# Substitutions in a minibinder against EngB

The target is the probable GTP-binding protein EngB from the Bacteroidota/Chlorobiota group.

Target sequence: MKANNRFEKEPNQDYVTQFTKAEFVLSAPKLTFCPEDNLPEFCLAGRSNVGKSSIVNALTNQSKLAKTSNVPGKTREMNYFRINDSWYLVDLPGYGYAKVSKKEQQRWGQAMTEYLLKRQQLCLVLIVLDIRHKPHESDLDFMFWLAENAIPFANVFNKADKVGKKHHHDALVSLKELHEEMNIEVPVISISAQKKDGLTDLENLITEFIDDVPEA

Starting binder sequence: MSEKEKQKEEVRQEELQEDLDIGLEFAKNSPTDEEARLFLKKLREFAKESEEREYYEKRIDELEKELFG

In silico complex, binder last:
Amino acid sequence: MKANNRFEKEPNQDYVTQFTKAEFVLSAPKLTFCPEDNLPEFCLAGRSNVGKSSIVNALTNQSKLAKTSNVPGKTREMNYFRINDSWYLVDLPGYGYAKVSKKEQQRWGQAMTEYLLKRQQLCLVLIVLDIRHKPHESDLDFMFWLAENAIPFANVFNKADKVGKKHHHDALVSLKELHEEMNIEVPVISISAQKKDGLTDLENLITEFIDDVPEA
Amino acid sequence: MSEKEKQKEEVRQEELQEDLDIGLEFAKNSPTDEEARLFLKKLREFAKESEEREYYEKRIDELEKELFG
């Protein structure tokens, strides 16, 4: 009996992505270099190491799509992925993990602030959080800033496969309490990019926002 | 032209030069021909509005030749 039960990078049939055509387009260093074809945009934001690249690759079923160039100077750019020729997934640089210096936050904030405030094609900011930990102060500051500027966002807990049911429930309750204290109502979705769990809910959220764009 | 309009134009020109310098660096180091061509297209648009148009158009032409012959 031959028992090689490993699936070599083929997706589990339990998850079939809707985003069947995905391609890298460019790494935009600032707003003036972003694409001009008027497609809707959804951006991934979050601290470094929350798994944003893994989410891109899992949603598109391409294990290497979100690999960045080794070119110096490109660590602070927005990576554009065109999906189904109809919208962009935009992977923002992670905001810093270390305690935030004003200068470091200002560098991320200048380019990213201009994008977030002025980009008309931006439909929704997806703030990725690691469910294993309470949201960091920088995550809360970013949520508050988005809310004050009326920029739509959702929270995406990643790494849900790394916690038990009680932990997962407690994290959701805590985040909803934070939302109430901040007077915000935003979607919350739990996923595991590694196990490809919860990704259908994330896809549906994205397509619902695209379908809600008013027609001229 | 008023002094306020002159100062506003000076700021705009500085921003264009910064975009041109950044864009030239990114185009040179682009991992794909498609990305490099997108940057070169934007750079030519920016150069048309620059007070240093001839300088930047020359740099753009030289880079395009270096990348695509």

Every structure and binding outcome here is a prediction, with no experimental measurement behind it.

## p.Asp19Trp

The first candidate puts tryptophan in place of Asp19, on the binder's first helix. The aspartate forms a salt bridge with target Lys30, hydrogen-bonds to target Thr32 and rests against target Phe33.

The p.Asp19Trp variant is predicted to lose a great deal of affinity, and no reliable bound arrangement emerges. A bulky, neutral indole probably cannot stand in for a small carboxylate between these polar partners. The starting design remains the baseline.

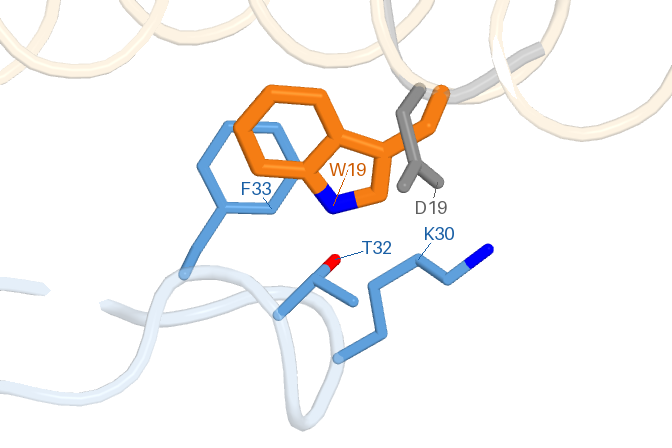
p.Asp19Trp overlaid on the baseline pose, with the old side chain gray, the new one orange, and target Lys30, Thr32 and Phe33 blue. These views use one predicted model apiece and draw its polar contacts as dashes; some don't hold up in repeat predictions, and the text doesn't count them.

## p.Phe26Tyr

Further along the same helix, binder Phe26 lies against target Pro29 and Glu77. Tyrosine adds a hydroxyl to its ring.

In this binder, p.Phe26Tyr boosts predicted binding. The ring keeps its neighbours, reaches target Lys74 and now hydrogen-bonds to target Glu77. The likely benefit is a donor for that carboxylate at no cost to the packing against proline. This candidate becomes the baseline.

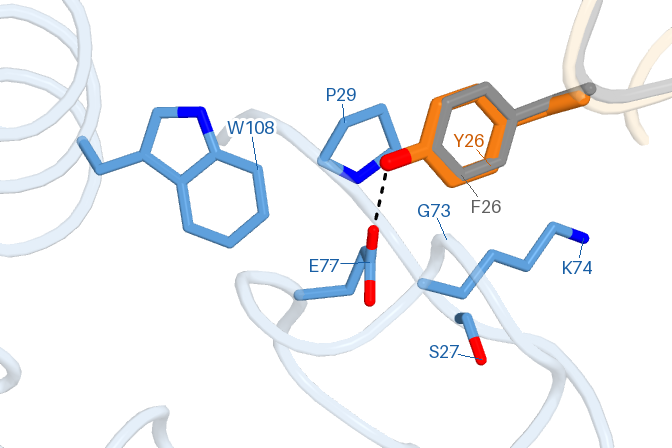
p.Phe26Tyr among target Ser27, Pro29, Gly73, Lys74, Glu77 and Trp108.

## p.Glu15Tyr and p.Tyr26Leu

Binder Glu15, a first-helix residue with no lasting target contact, becomes tyrosine, while Tyr26, the partner of target Pro29, Lys74 and Glu77, becomes leucine.

With both applied, binding is expected to be reduced, so neither is kept. Tyr15 finds no steady partner. Leu26 touches target Pro29 and Phe33 but gives up Lys74 and Glu77, and binder Glu18 loses a salt bridge to target Arg107. The missing bond to Glu77 is a plausible cause, though the substitutions are not tested separately.

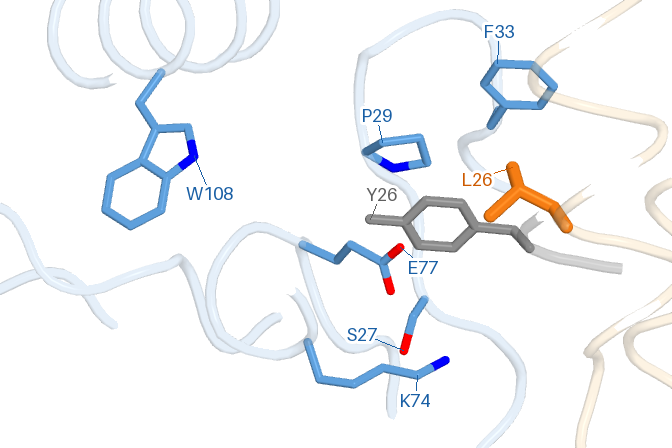
p.Tyr26Leu with target Ser27, Pro29, Phe33, Lys74, Glu77 and Trp108.

## p.Gln17Lys and p.Phe46Trp

Lysine replaces binder Gln17, which has no regular partner on the target. On the second helix, tryptophan replaces Phe46, which covers target Thr32 and Phe33.

Our calculations indicate that the pair favors complex formation, and both enter the baseline. Lys17 stays unengaged, while Trp46 meets the same residues as before, perhaps covering them more fully. Binder Ile22 shifts from target Pro29 to Phe33. Binder Glu18 loses its bridge to target Arg107 here too, which suggests that bridge is dispensable.

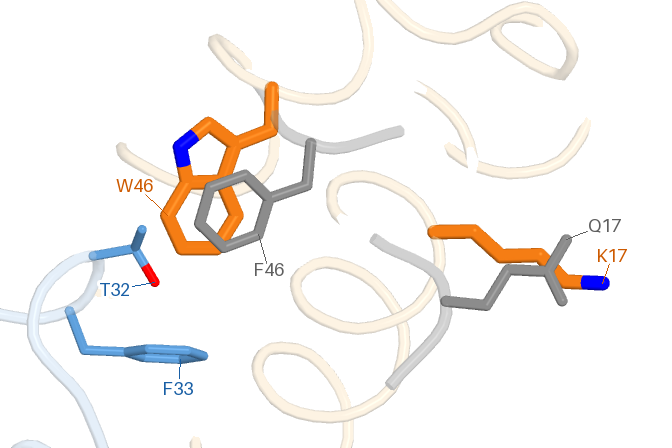
p.Phe46Trp and p.Gln17Lys, shown with target Thr32 and Phe33.

## p.Gly23Met

Gly23, on the binder's first helix, only grazes target Phe33. Methionine puts a long side chain there.

This candidate is predicted to be a large regression from the baseline and is dropped. Met23 does reach target Phe33, but binder Asp19 and Lys42 lose contact with that ring, and Asp19 also loses its hydrogen bond to target Thr32. Glycine probably leaves the room that lets both helices close around the phenylalanine.

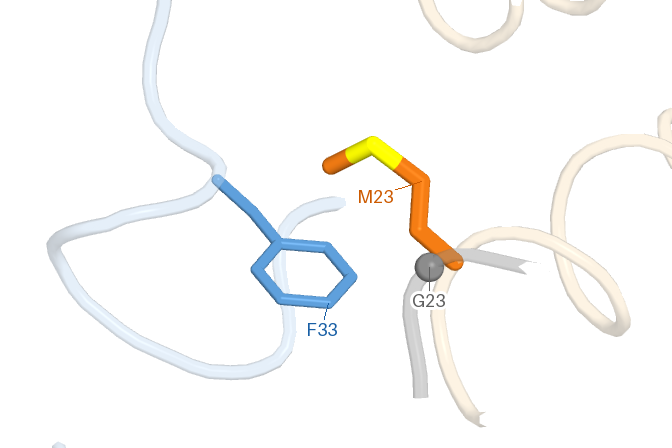
p.Gly23Met beside target Phe33.

## p.Ile60Val

Ile60 sits on the binder's third helix and makes no sustained contact with the target. Valine shortens it by a carbon.

The p.Ile60Val variant keeps roughly the same predicted affinity. Val60 does not engage the target either, which is presumably why so conservative a change matters little. The baseline retains isoleucine.

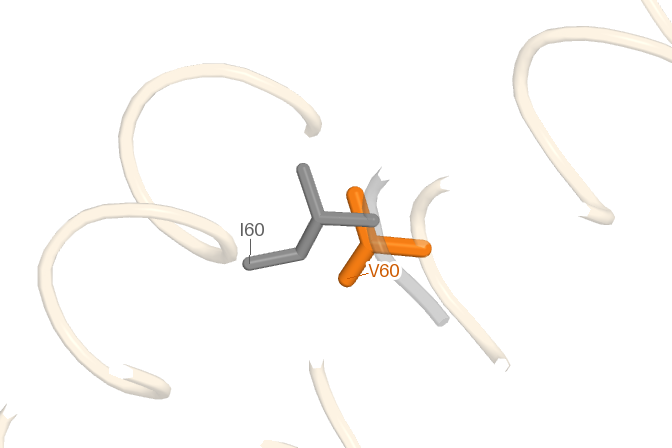
p.Ile60Val, with no target residue near enough to be drawn.

## p.Phe39Leu

Leucine replaces Phe39, which extends from the binder's second helix to target Leu26 and Phe33.

In this binder, p.Phe39Leu reduces modelled binding. Leu39 still touches target Phe33 but no longer reaches Leu26 on the target's strand. Hydrophobicity alone seems insufficient, since spanning this patch apparently takes the length and breadth of a ring. Phe39 stays.

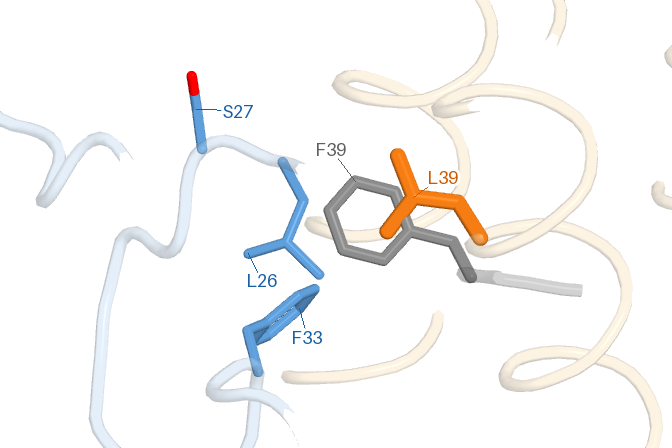
p.Phe39Leu facing target Leu26, Ser27 and Phe33.

## p.Asp19Val and p.Tyr26Ile

Both substitutions bring branched hydrophobic side chains to the binder's first helix. Valine replaces Asp19, which engages target Lys30, Thr32 and Phe33, and isoleucine replaces Tyr26, which engages target Pro29 and Glu77.

With these applied, binding is predicted to be sharply reduced, and the baseline stands. The binder cannot be placed with confidence, so there are no new contacts to interpret. Neither side chain can supply the original polar bonds, and branching at the beta carbon may also strain the helix.

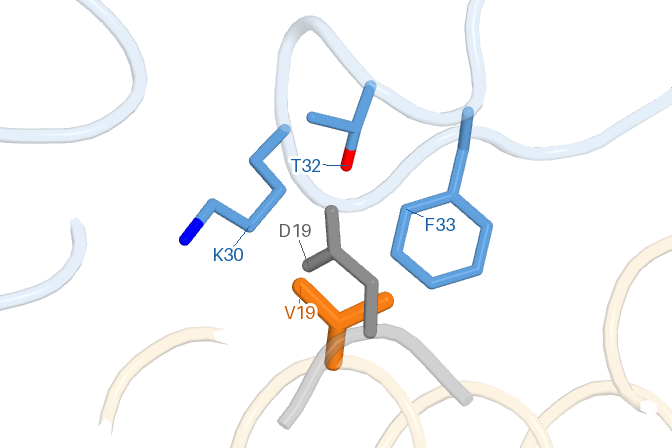
p.Asp19Val near target Lys30, Thr32 and Phe33.

## p.Asp19Gln and p.Trp46Ile

Here binder Asp19, bonded to target Lys30 and Thr32, becomes a neutral glutamine. Binder Trp46, lying over target Thr32 and Phe33, becomes isoleucine.

The calculations indicate that this combination disfavors complex formation, so it is set aside. Gln19 touches target Lys30 and Thr32 without the salt bridge or hydrogen bond, and Ile46 retains only target Phe33. Lost charge pairing, reduced coverage or both could be responsible.

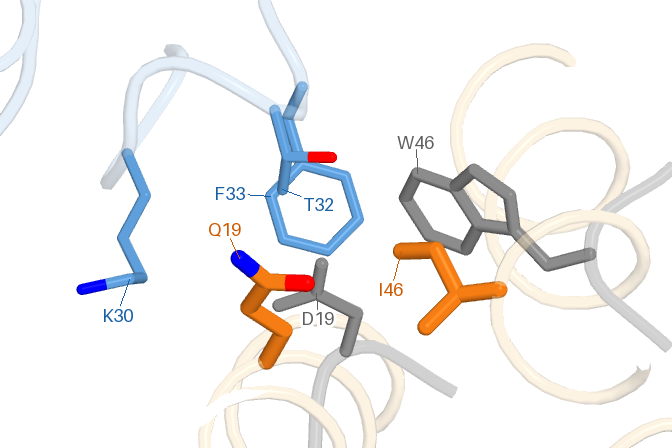
p.Asp19Gln and p.Trp46Ile around target Lys30, Thr32 and Phe33.

## p.Ile22Leu and p.Glu45Lys

On the binder's first helix, Ile22, which contacts target Phe33, becomes leucine. On the second, Glu45, which sits near the similarly charged target Glu36, becomes lysine.

This candidate is a predicted improvement on the baseline, and both substitutions are carried forward. Leu22 reaches target Pro29 as well as Phe33, although binder Asp19 no longer touches that ring. Lys45 forms a salt bridge with target Glu36. Turning repulsion into attraction and improving the hydrophobic fit are both reasonable explanations, and their shares cannot be separated.

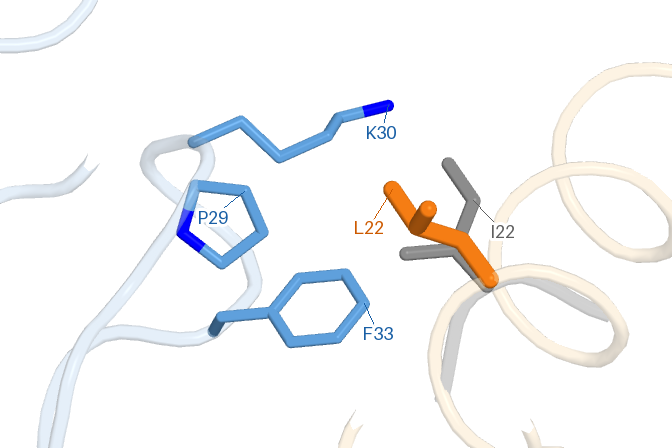
p.Ile22Leu next to target Pro29, Lys30 and Phe33.

## p.Trp46Phe

Binder Trp46, still against target Thr32 and Phe33, returns to phenylalanine while binder Lys17 stays in place.

The p.Trp46Phe variant loses computed affinity, so tryptophan is retained. Phe46 touches the same residues, but binder Leu22 loses target Phe33 as nearby contacts rearrange. This single substitution shows that tryptophan contributes to the prediction in its own right, probably because the larger ring fills this part of the interface better.

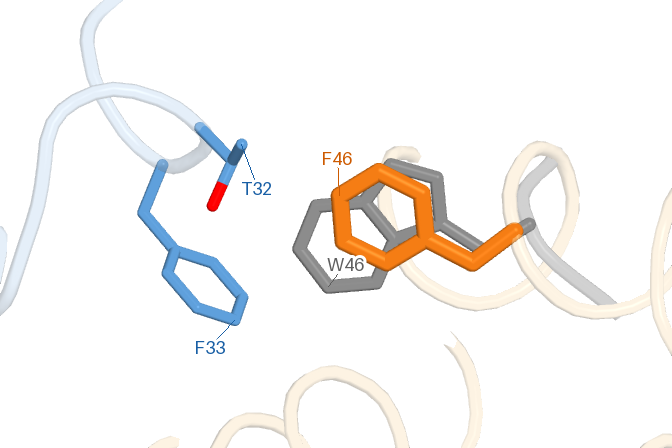
p.Trp46Phe against target Thr32 and Phe33.

## p.Glu35Leu and p.Lys42Gln

Both positions lie on the binder's second helix. Leucine replaces Glu35, which lies along target Phe24 and Leu26 and hydrogen-bonds to the backbone of target Ser27. Glutamine replaces Lys42, which bonds to the target backbone at Thr32 and Cys34, leans on Phe33 and pairs with Glu36.

With both applied, binding is expected to fall steeply, and neither is kept. No dependable complex is modelled. Leucine cannot make the backbone hydrogen bond and glutamine cannot make the salt bridge, so either loss could contribute.

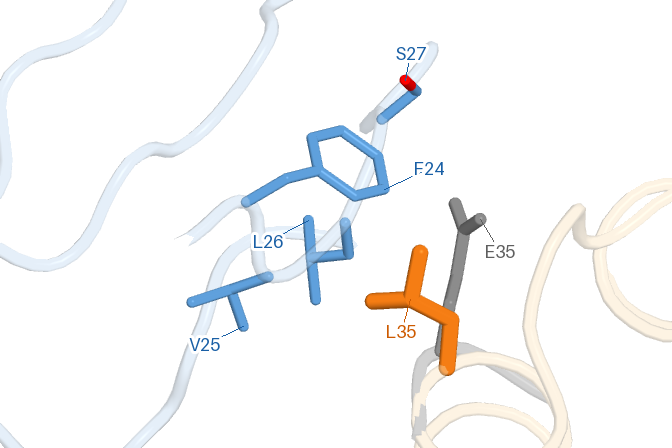
p.Glu35Leu overlaid on the baseline pose, with target Phe24, Val25, Leu26 and Ser27.

## p.Tyr26Asn and p.Trp46Tyr

Asparagine replaces binder Tyr26, which rests on target Pro29 and bonds to target Glu77. Tyrosine replaces binder Trp46 over target Thr32 and Phe33.

Our calculations indicate that the pair strongly disfavors complex formation, leaving the baseline unchanged. Asn26 keeps target Pro29 but loses Glu77, probably because it is too short. Tyr46 keeps its neighbours and adds a hydrogen bond to the backbone of target Thr32, while binder Leu22 loses target Phe33. The new bond apparently cannot offset smaller side chains at both positions.

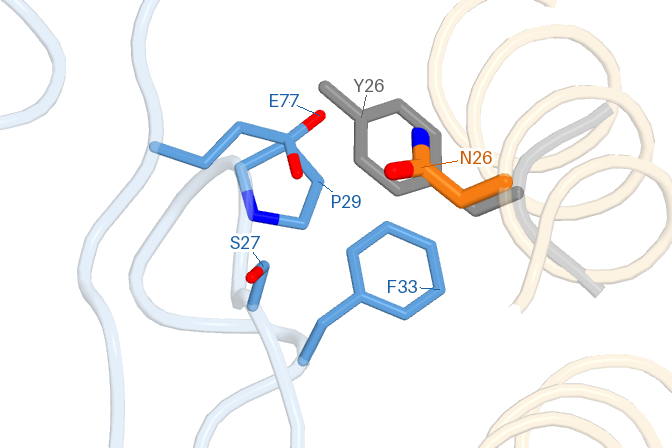
p.Tyr26Asn with target Ser27, Pro29, Phe33 and Glu77.

## p.Asp19Gly

Glycine takes the place of binder Asp19, whose carboxylate links target Lys30 and Thr32.

Against the baseline, this is a large predicted regression, with no well-defined binding mode, and Asp19 stays. Excess bulk cannot be the explanation, which points to the carboxylate's own interactions, although glycine may also loosen the helix.

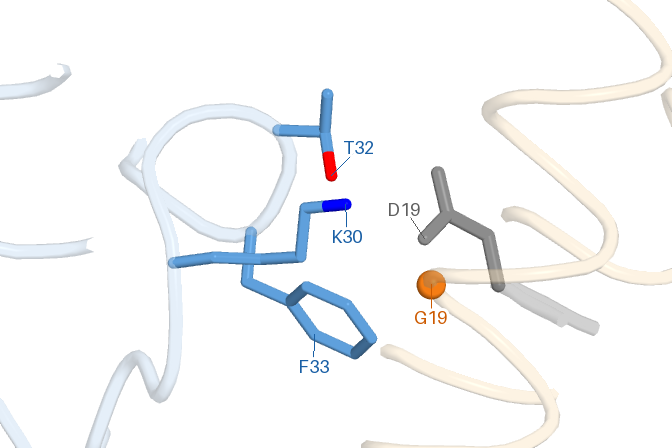
p.Asp19Gly beside target Lys30, Thr32 and Phe33.

## p.Lys42Asn

Binder Lys42 alone changes, to asparagine. The lysine runs past target Phe33, bonding to the target backbone at Thr32 and Cys34 and to the side chain of Glu36.

The p.Lys42Asn variant is predicted to lose much of its affinity and is not kept. Asn42 merely brushes target Glu36. The site seems to need lysine's reach and its positive tip, which suits backbone carbonyls and a carboxylate alike.

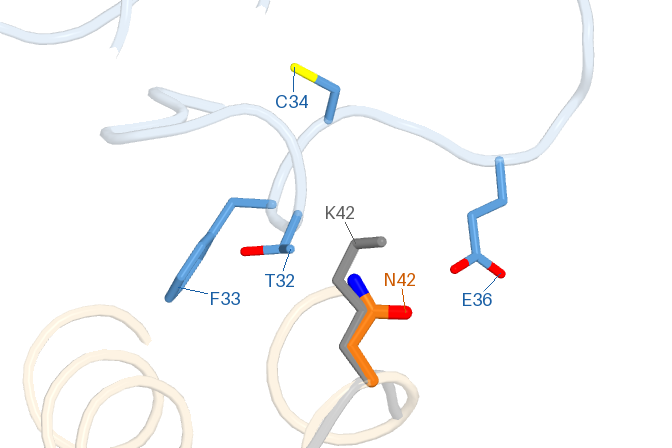
p.Lys42Asn facing target Thr32, Phe33, Cys34 and Glu36.

## p.Asp19Leu and p.Pro31Asp

Leucine replaces binder Asp19, the partner of target Lys30 and Thr32. Aspartate replaces Pro31, a binder loop residue in glancing contact with target Phe24.

In this binder, the pair greatly reduces predicted binding, and the baseline holds. The binder's position on the target becomes uncertain. Losing the carboxylate at position 19 could be enough, as earlier candidates suggest, but removing proline may also make the loop more flexible.

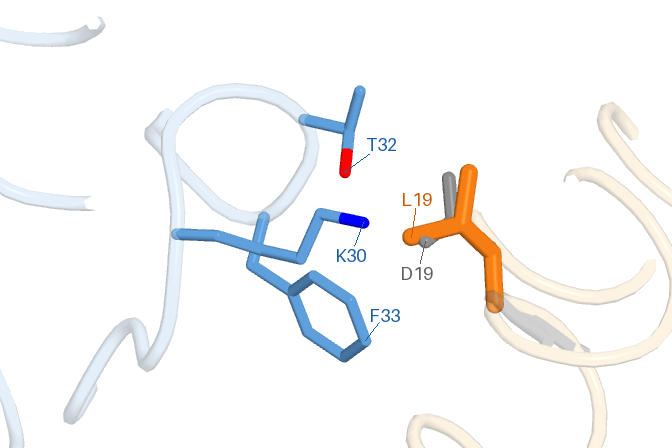
p.Asp19Leu overlaid on the baseline pose, with target Lys30, Thr32 and Phe33.

## p.Glu35Arg

Arginine reverses the charge of binder Glu35, which lies against target Phe24 and Leu26 and bonds to the backbone of target Ser27.

With p.Glu35Arg applied, binding is expected to be much weaker, and no trustworthy arrangement is found. Glutamate probably accepts its hydrogen bond from a backbone amide of the target strand, a role that arginine, a larger side chain and a donor, cannot fill. Glu35 stays.

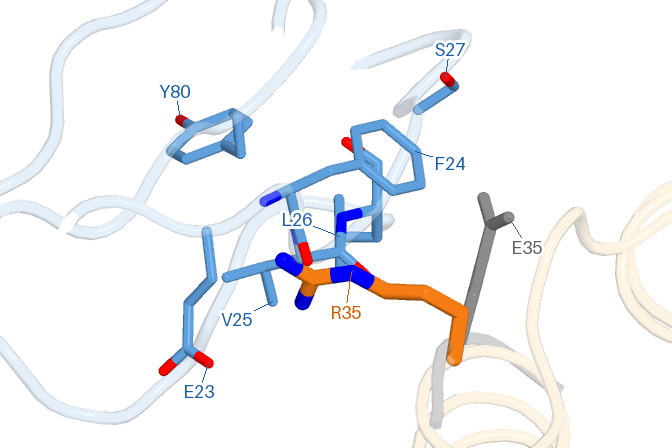
p.Glu35Arg overlaid on the baseline pose, with target Glu23, Phe24, Val25, Leu26, Ser27 and Tyr80.

## p.Asp19Glu and p.Leu22Val

Binder Asp19, bonded to target Lys30 and Thr32, lengthens to glutamate. Binder Leu22, spanning target Pro29 and Phe33, shortens to valine.

The calculations indicate that these substitutions strongly disfavor complex formation, and neither is adopted. Glu19 preserves the salt bridge and hydrogen bond, while Val22 keeps target Phe33 but loses Pro29. These modest contact changes do not explain so large a drop, and neither substitution can be singled out.

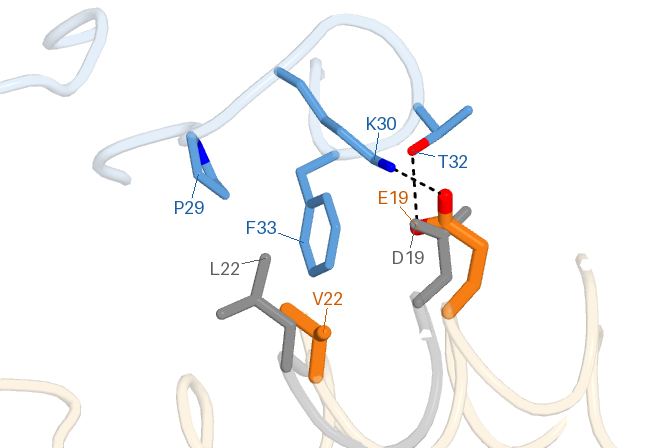
p.Asp19Glu and p.Leu22Val with target Pro29, Lys30, Thr32 and Phe33.

## The final design

The best design of the series carries p.Gln17Lys, p.Ile22Leu, p.Phe26Tyr, p.Glu45Lys and p.Phe46Trp. It is predicted to bind far better than the start, through a confidently modelled interface.

Final binder sequence: MSEKEKQKEEVRQEELKEDLDLGLEYAKNSPTDEEARLFLKKLRKWAKESEEREYYEKRIDELEKELFG

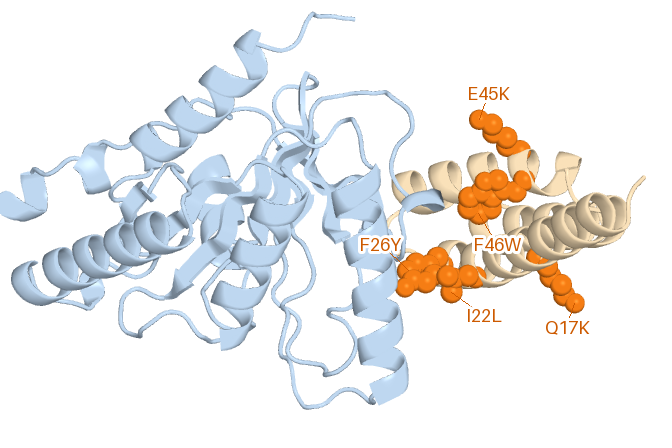
The whole final complex, with the target pale blue, the binder pale orange and the side chains that differ from the start as orange spheres.

## What EngB wants from a binder

The predictions favor a hydrophobic collar around target Phe33, built from the binder's first two helices. Binder Leu22 connects that ring to target Pro29, binder Phe39 connects it to target Leu26, and binder Trp46 covers it along with target Thr32. Glycine at binder position 23 appears to leave the necessary room.

Around this collar, they favor polar side chains of matching charge and reach. Binder position 19 prefers aspartate for target Lys30 and Thr32, position 26 tyrosine for target Pro29 and Glu77, and position 35 glutamate for the backbone of target Ser27. Position 42 prefers lysine for target Glu36 and the adjacent backbone. Binder Lys45 also pairs with that glutamate, though its benefit is seen only together with Leu22. Binder Glu34 forms a salt bridge with target Arg82 whose importance is untested.

The predictions argue against removing the carboxylate at binder position 19, reversing the charge at 35, adding bulk at 23, or putting a short neutral residue at 42. Smaller side chains fare worse at 39 and 46, and also at 22 and 26, where that evidence comes only from paired substitutions. An added contact is no guarantee of better predicted binding, particularly when established contacts are lost alongside it.